A nanobody against a succinate dehydrogenase flavin-adding protein

The target is the succinate dehydrogenase flavin-adding protein, antitoxin of the CptAB toxin-antitoxin system, from a hydrothermal vent metagenome.

Target sequence: MSDETSTSTLTGNTFENWRRKSLFLAKRGNLESELLLAKYLETLEEISVEKSKIFRAFLSENDQNLFRWLMTFDPKMPREAVRPPDKYTQLIQEIRENYLK

Starting nanobody, numbered sequentially along the chain: QVQLVETGGGSVQAGDSLTLSCAASERLSNIWTDGWYRQVPGKEREPVAALYPPFGIRNYADSVEGRFTISRDNAKNTMYLRMSSLKPEDTAVYYCAATVLYRSGGLIAYWGQGTQVTVSS

Here is the predicted structure of the unmutated complex.
């Protein structure tokens, strides 16, 4: 029945339901992150099950980390490096790339 | 290749103001971040101020908030750091940086060579 449980890709109504919930979860206290996330979600037509899980994990990160990882520079940070977990690297590049569209 | 060049550094007394300029040798498109860093000898380079051109948002290290202002003049291809109420602990080499967003979603950073700011007494 559901593409969500056994297929490699979310499509059709399953994808649209996933996107709608993801848009709700992308509402942040940080407007920049929210705008980047919303624009990315708007342009998707489908998503692999694996990437959908990575995206939802990304949405569960705190606003400060999302902002720093998307923008790569934050003067409020301590001296520690602003480096995202490796599992988010490709996703972050895709979100930024989509902004240029 | 693109070069960033800082100017405006120098020696001043506590309480004085300085404005640093950072001019790019070529017009930069799709600037993702503008930033200023500073480095005291023997310490790590630390971020001081950021401007996020896509959003027009500015952010500052706690130690300089309320005293420093980052800005950009796109017509002059130059970013600035206006520093007021300078303190001896602001003494450092100041570096500007700009990151440019490419179509792949990757970033390329360009750095200046640094300008010395020395604040006495």
């Amino acid at each position: 029945m559901s593409d969500e449980t056994s297929t490699s890709t979310l499509t059709g109504n399953t994808f649209e339901n996933w996107r709608r919930k993801s848009l709700f979860l992308a509402k942040r206290g940080n407007l920049e992150s929210e705008l980047l996330l919303a624009k990315y979600l708007e342009t998707l037509e489908e998503i692999s099950v694996e990437k959908s899980k990575i995206f939802r994990a990304f949405l569960s990160e705190n606003d400060q980390n999302l902002f720093r990882w998307l923008m790569t520079f934050d003067p409020k940070m301590p001296r520690e490096a602003v480096r995202p977990p490796d599992k988010y690297t490709q996703l972050i590049q895709e979100i930024r790339e989509n902004y240029l569209k | 290749q693109v070069q960033l060049v800082e100017t405006g550094g120098g020696s001043v007394q506590a309480g004085d103001s300085l404005t640093l300029s950072c001019a790019a040798s070529e017009r930069l498109s799709n600037i993702w971040t503008d930033g200023w860093y500073r480095q005291v000898p023997g310490k790590e380079r630390e971020p001081v101020a950021a401007l996020y051109p896509p959003f027009g948002i500015r952010n500052y290290a706690d130690s300089v908030e309320g005293r420093f202002t980052i800005s950009r003049d796109n017509a002059k291809n130059t970013m600035y750091l206006r520093m007021s109420s300078l303190k001896p602990e602001d003494t450092a080499v100041y570096y500007c940086a700009a990151t440019v967003l490419y179509r792949s979603g990757g970033l390329i950073a360009y750095w200046g060579q640094g300008t010395q700011v020395t604040v006495s007494s």

Every structure and binding outcome described here is a computational prediction, not a measurement.

Variant 1. The starting design, the first reference, receives G35W and P54W. G35 in CDR1 grazes target F73, and P54 in CDR2 rests against target Y99. As a result of these changes, predicted affinity decreases sharply. The variant cannot be placed reliably on the target, perhaps because one or both tryptophans lack room.

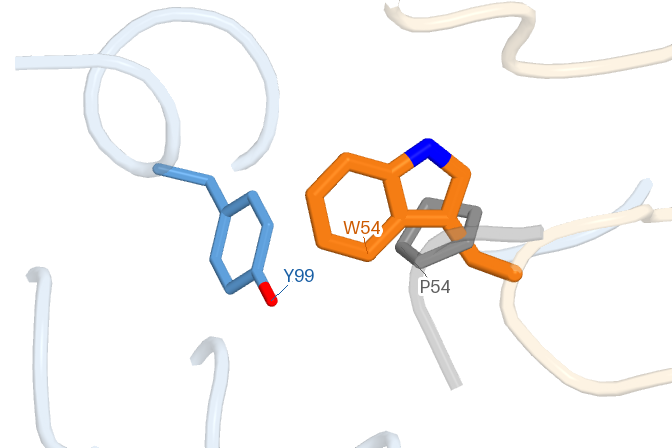
P54W beside target Y99, with the old side chain in gray, the new one in orange and the target's residues in blue. Only one of the repeated predictions is pictured each time, with dashes for its possible hydrogen bonds; only those that persist from model to model count as bonds in the text.

Variant 2. The changes are T33A, Y52M, F55L and S104G. In CDR2, Y52 contacts target F67 and M71 and hydrogen-bonds to the F73 backbone, while F55 covers target E32, L36 and M71. T33 brushes target M71 and F73, and S104 brushes target Q93 and E97. With the binder so modified, its predicted affinity falls steeply. No dependable pose emerges. Losing Y52's ring and hydroxyl is one plausible cause.

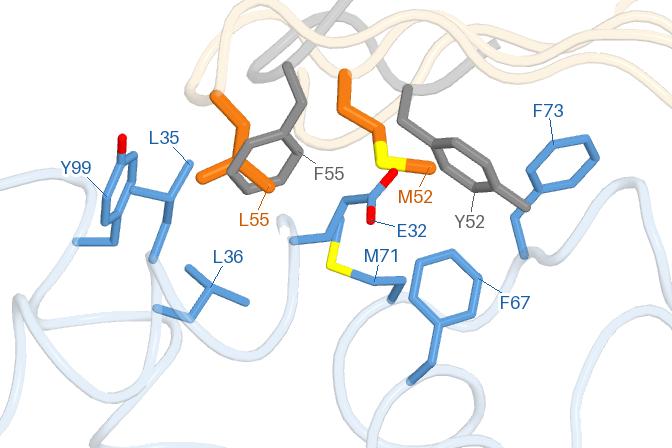
F55L and Y52M with target E32, L35, L36, F67, M71, F73 and Y99.

Variant 3. Y52W and P54Q replace the tyrosine lying against target F67, M71 and F73 and the proline beside target Y99. Binding-wise, the variant is predicted to be badly impaired. Its placement is uncertain. Tryptophan is aromatic but bulkier than tyrosine and has no hydroxyl, while glutamine brings a polar group to a largely nonpolar surface. Either could be responsible.

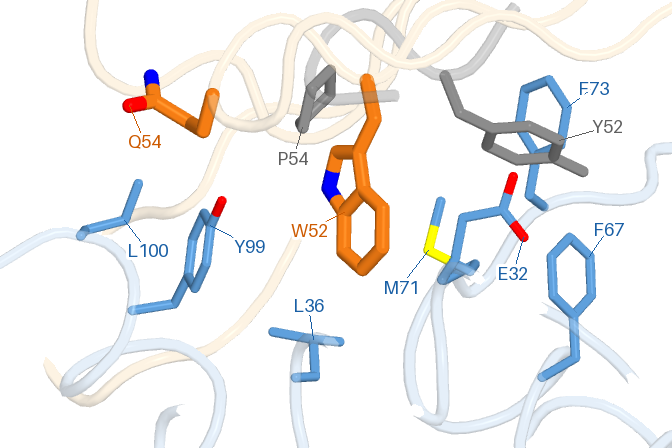
Y52W and P54Q with target E32, L36, F67, M71, F73, Y99 and L100.

Variant 4. Here A50M and L107Q are examined. A50 sits against F73 and P75 in a target loop, and L107 in CDR3 leans on target T72 and R96. Modelled binding is greatly diminished by the pair, and no convincing complex forms. Methionine may crowd the loop, or glutamine may be a poor substitute for leucine's nonpolar contact.

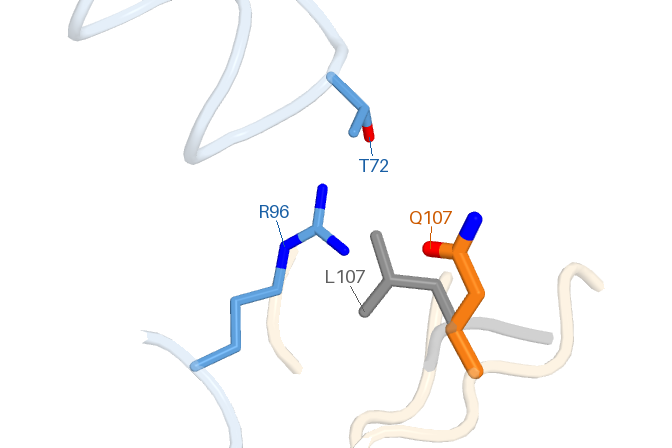
L107Q near target T72 and R96, with the variant laid onto the earlier design's pose.

Variant 5. P54V and I57Y alter two CDR2 residues, the proline touching target Y99 and the isoleucine touching target E32. The model estimates that they diminish binding severely, and it finds no trustworthy pose. Valine's branch close to the backbone may not suit this turn, or tyrosine may be too large at 57.

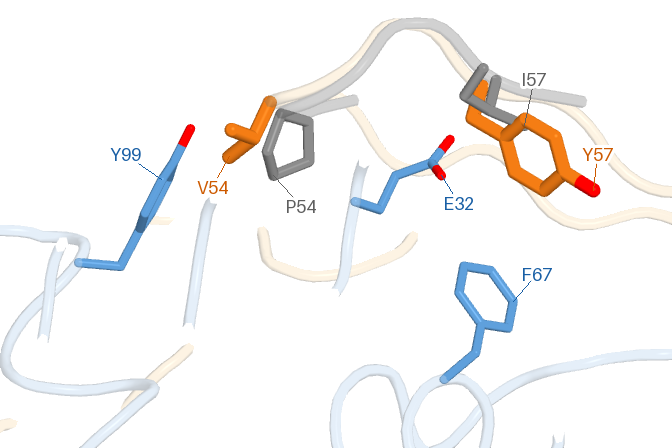
I57Y and P54V with target E32, F67 and Y99.

Variant 6. This variant combines N30R, D34M, Y52S and F55L. N30 touches target L100 and D34 skims target F73, while the rings of Y52 and F55 flank target M71. The predicted binding call is a large loss. The binder's position is unresolved. Serine cannot fill tyrosine's space against target F67 and M71, which may matter, though the other changes could contribute.

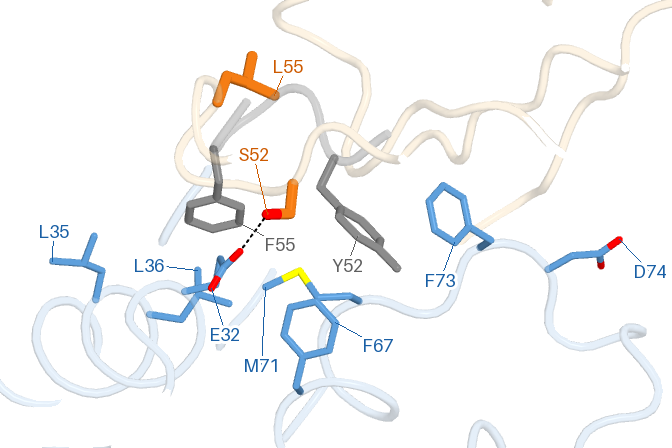
F55L and Y52S with target E32, L35, L36, F67, M71, F73 and D74.

Variant 7. The changes are T33V, D34H, F55P and N59S. T33 and D34 lie at the fringe of target F73, and F55 covers target E32, L36 and M71. N59 hydrogen-bonds to target D74 and touches P75 and K76. As a result of the four changes, computed affinity decreases markedly, with no reliable pose. Serine may be too short to reach target D74, or a second consecutive proline may distort CDR2.

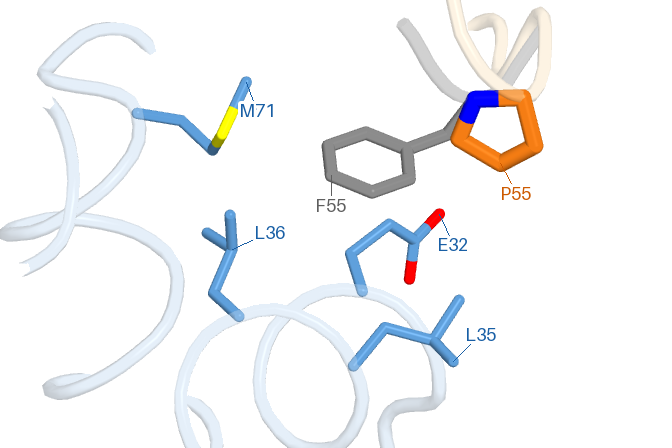
F55P near target E32, L35, L36 and M71, with the variant laid onto the earlier design's pose.

Variant 8. D34E lengthens an acid that only skims target F73, and I57N replaces the isoleucine resting on target E32. With these changes, the binder's predicted affinity rises, and the variant becomes the reference. Binder N57 hydrogen-bonds to target E32, while binder E34 makes no lasting contact. An amide donor suits a carboxylate better than a hydrocarbon does, so I57N is the likelier source of the gain, though it is not tested alone.

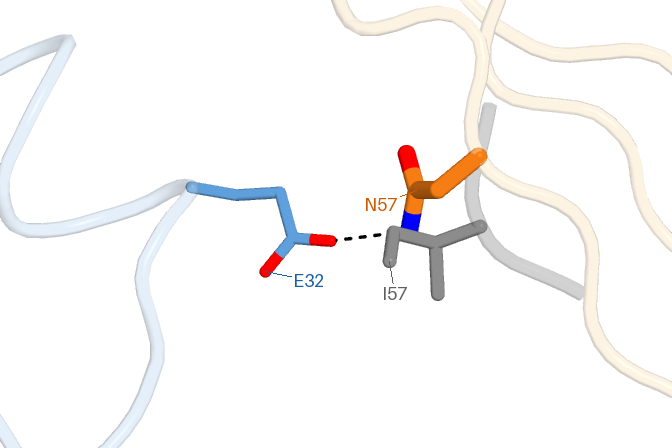
I57N beside target E32.

Variant 9. N57L replaces the asparagine bonded to target E32, and R103V replaces a CDR3 arginine that grazes target E97. Binding-wise, the variant is predicted to be impaired. Binder L57 lies against target E32 and F67, and binder V103 brushes target E97 and L100. The pose shifts, so that binder W32 gains a hydrogen bond to the target's M71 backbone and binder L107 reaches target F73. These additions apparently do not make up for losing the bond to E32, the positive charge near E97, or both.

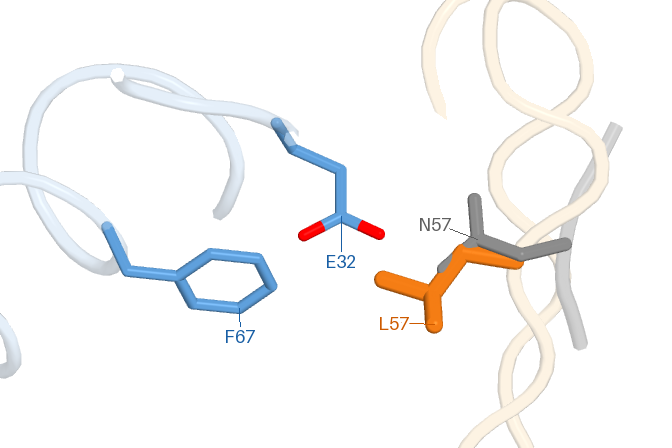
N57L with target E32 and F67.

Variant 10. Here Y52M and F55L are examined on their own. In the reference, Y52 touches target F67 and M71, and F55 spans target E32, L35, L36, M71 and Y99. Predicted binding is strongly diminished by them. Binder M52 meets target E32 and M71 but no longer F67, and binder L55 keeps phenylalanine's partners except target L36. Both replacements are hydrophobic, so nonpolar character alone seems insufficient here, and shape probably matters.

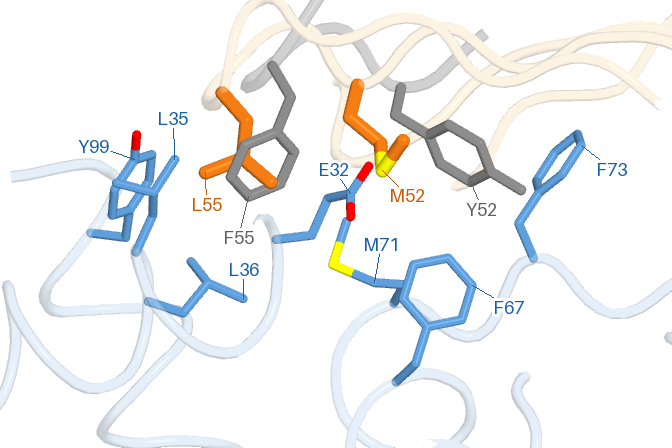
F55L and Y52M with target E32, L35, L36, F67, M71, F73 and Y99.

Variant 11. W32E, F55Y, G105E and G106N are made together. Binder W32 lies against target L36, M71 and R96 and hydrogen-bonds to the L70 backbone, and F55 covers the patch around target L35. G105 bonds through its backbone to target R96, and G106 brushes target Q93 and R96. The model estimates a heavy drop in binding and cannot settle on a pose. Putting a charge into tryptophan's largely nonpolar site is a likely cause, and CDR3 may also need its flexible glycines.

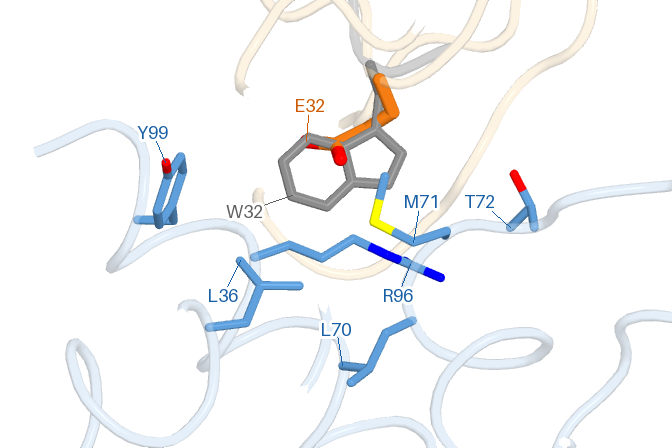
W32E near target L36, L70, M71, T72, R96 and Y99, with the variant laid onto the earlier design's pose.

Variant 12. The changes are A50I, Y52I, N57D and S104T. A50 touches target F73, Y52 touches target F67 and M71, N57 bonds to target E32, and S104 grazes target Q93 and E97. The computed binding call is a large loss, with no credible placement. Aspartate at 57 would be expected to repel target E32, and the isoleucines may fit poorly where a methyl group and a flat ring sit in the reference.

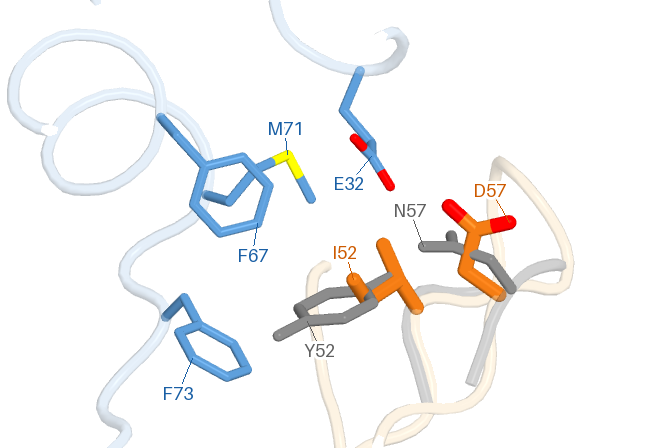
Y52I and N57D near target E32, F67, M71 and F73, with the variant laid onto the earlier design's pose.

Variant 13. T33N replaces a threonine now resting on target M71, and F55S replaces the ring spanning target E32, L35, L36, M71 and Y99. As a result, predicted affinity increases, and this variant is the new reference. Binder N33 hydrogen-bonds to target T72 and the M71 backbone and touches F73. Binder S55 contacts target L31 and hydrogen-bonds to E32. Elsewhere, binder P54 reaches target M71 and binder N59 engages target D74 and K76, although binder G105 loses its bond to target R96. The new polar contacts probably outweigh the lost packing, so a ring at 55 appears dispensable.

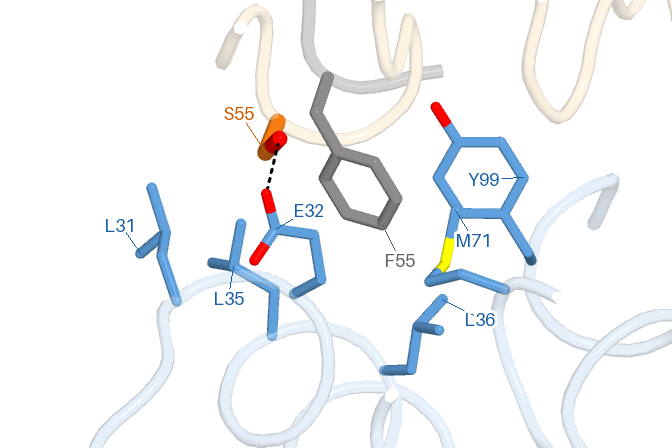
F55S with target L31, E32, L35, L36, M71 and Y99.

Variant 14. P54V and L107S replace the proline touching target M71 and Y99 and the leucine touching target T72 and R96. Modified in this way, the binder's predicted affinity falls a long way, and its pose is undetermined. As in variant 5, valine at 54 comes with another change, so its share is unclear. Serine at 107 would give up most of leucine's contact surface.

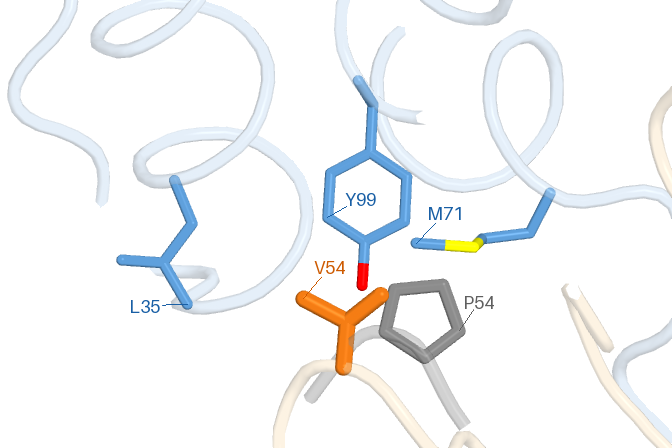
P54V with target L35, M71 and Y99.

Variant 15. This variant combines N33T, A50G, P54L and Y102F. N33 bonds to target M71 and T72, A50 touches target F73 and P75, P54 touches target M71 and Y99, and Y102 grazes target L100. Binding-wise, it is predicted to be improved, and it becomes the reference. Binder L54 spreads across target E32, L35, L36, M71 and Y99, the surface once covered by binder F55. The restored T33 rests on target M71 and F73, while G50 and F102 make only glancing contact. Binder N59 adds target P75, and binder G105 regains its bond to target R96. Leucine refilling the vacated patch is the most plausible explanation, though it is not isolated.

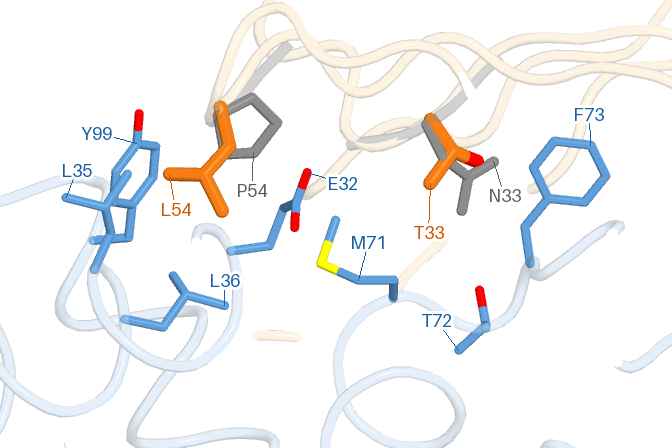
P54L and N33T with target E32, L35, L36, M71, T72, F73 and Y99.

Variant 16. Here W32F and G35V are examined. Binder W32 contacts target L36, M71, R96 and Y99 and bonds to the L70 backbone, and binder G35 skims target F73. Modelled binding is much diminished by them. Binder F32 keeps target L36, M71 and Y99 but loses R96 and, lacking the indole NH, the hydrogen bond. Binder V35 makes no stable contact. Binder Y52 gains target E32 but loses its bond to the F73 backbone, while binder T33 and P47 lose target F73 and P78, respectively. The smaller ring, the added bulk at 35, or both seem to loosen the hold on the target's loop.

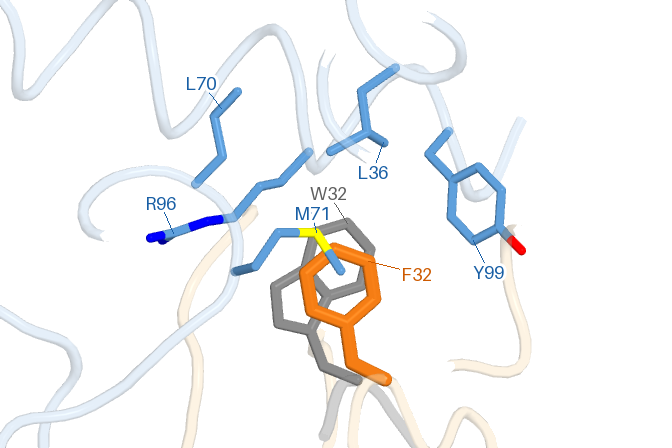
W32F with target L36, L70, M71, R96 and Y99.

Variant 17. The changes are Y52W, L54T, L101D and R103M. Y52 meets target F67, M71 and F73, and L54 fills the patch around target L35 and L36. L101 lies against target R96 and L100, and R103 brushes target E97 and L100. The model estimates that the changes greatly diminish binding, and it gives no firm pose. Swapping both leucines for smaller polar residues probably strips away useful packing, and tryptophan may again be a poor fit at 52.

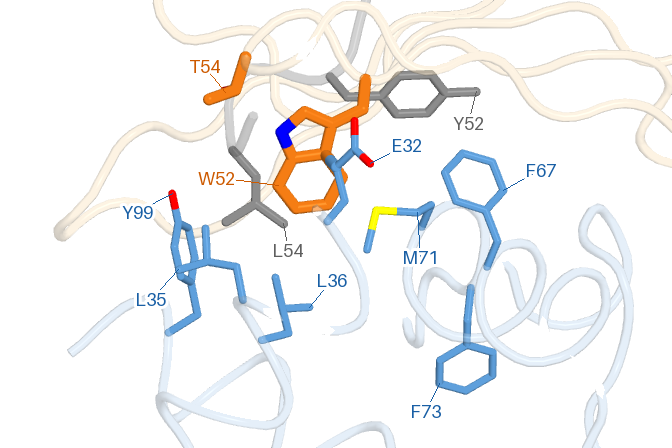
Y52W and L54T with target E32, L35, L36, F67, M71, F73 and Y99.

Variant 18. T33I, G35L, Y52F and L107E are made together. Binder T33, G35 and Y52 all border target F73, with Y52 bonded to its backbone, and L107 leans on target T72 and R96. The predicted binding call is a large loss, and the complex is poorly defined. Phenylalanine lacks the hydroxyl for that bond and leucine may crowd position 35, but the causes cannot be separated.

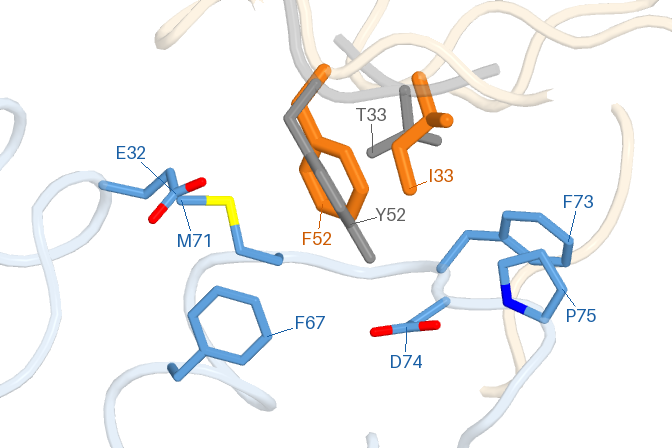
Y52F and T33I with target E32, F67, M71, F73, D74 and P75.

The best design is variant 15, which differs from the start by D34E, A50G, P54L, F55S, I57N and Y102F. It is predicted to bind far better than the start, and its modelled interface is confident.

Final sequence: QVQLVETGGGSVQAGDSLTLSCAASERLSNIWTEGWYRQVPGKEREPVAGLYPLSGNRNYADSVEGRFTISRDNAKNTMYLRMSSLKPEDTAVYYCAATVLFRSGGLIAYWGQGTQVTVSS

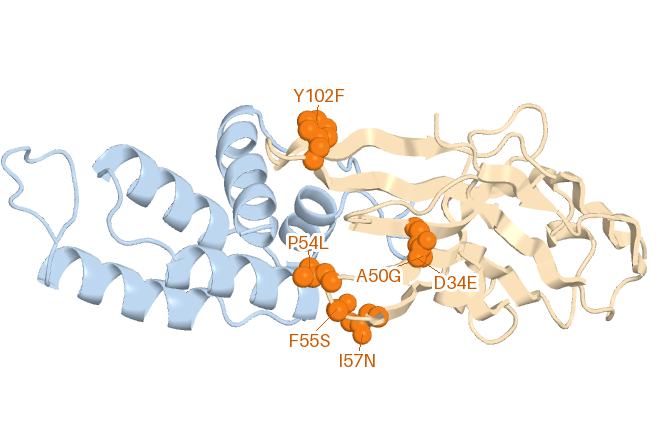
The whole final complex, with the target in pale blue, the binder in pale orange and the side chains that differ from the start as orange spheres.

The predictions favor a binder that covers the target's nonpolar helical surface at L35, L36, F67, M71 and Y99. Tryptophan at binder position 32 and tyrosine at 52 combine ring packing with hydrogen bonds to the target backbone. Every variant replacing either fares far worse, though always alongside other changes. Leucine at 54 suits the same surface when serine occupies 55, and that serine and asparagine at 57 offer hydrogen bonds to target E32.

Along the target's loop, the favored design sets binder T33, Y37 and P47 against target F73, and binder N59 against target D74. Target K76 takes a hydrogen bond from the binder's Y60 backbone and salt bridges from framework D62 and E65. At target R96 and L100, the design relies on binder L101 and L107, the G105 backbone and N30.

The predictions argue against side chains larger than glycine at binder position 35 or alanine at 50, polar replacements for the binder's leucines, and an acidic or bulky nonpolar residue at 57. These cautions are inferences, because each comes from variants carrying several changes.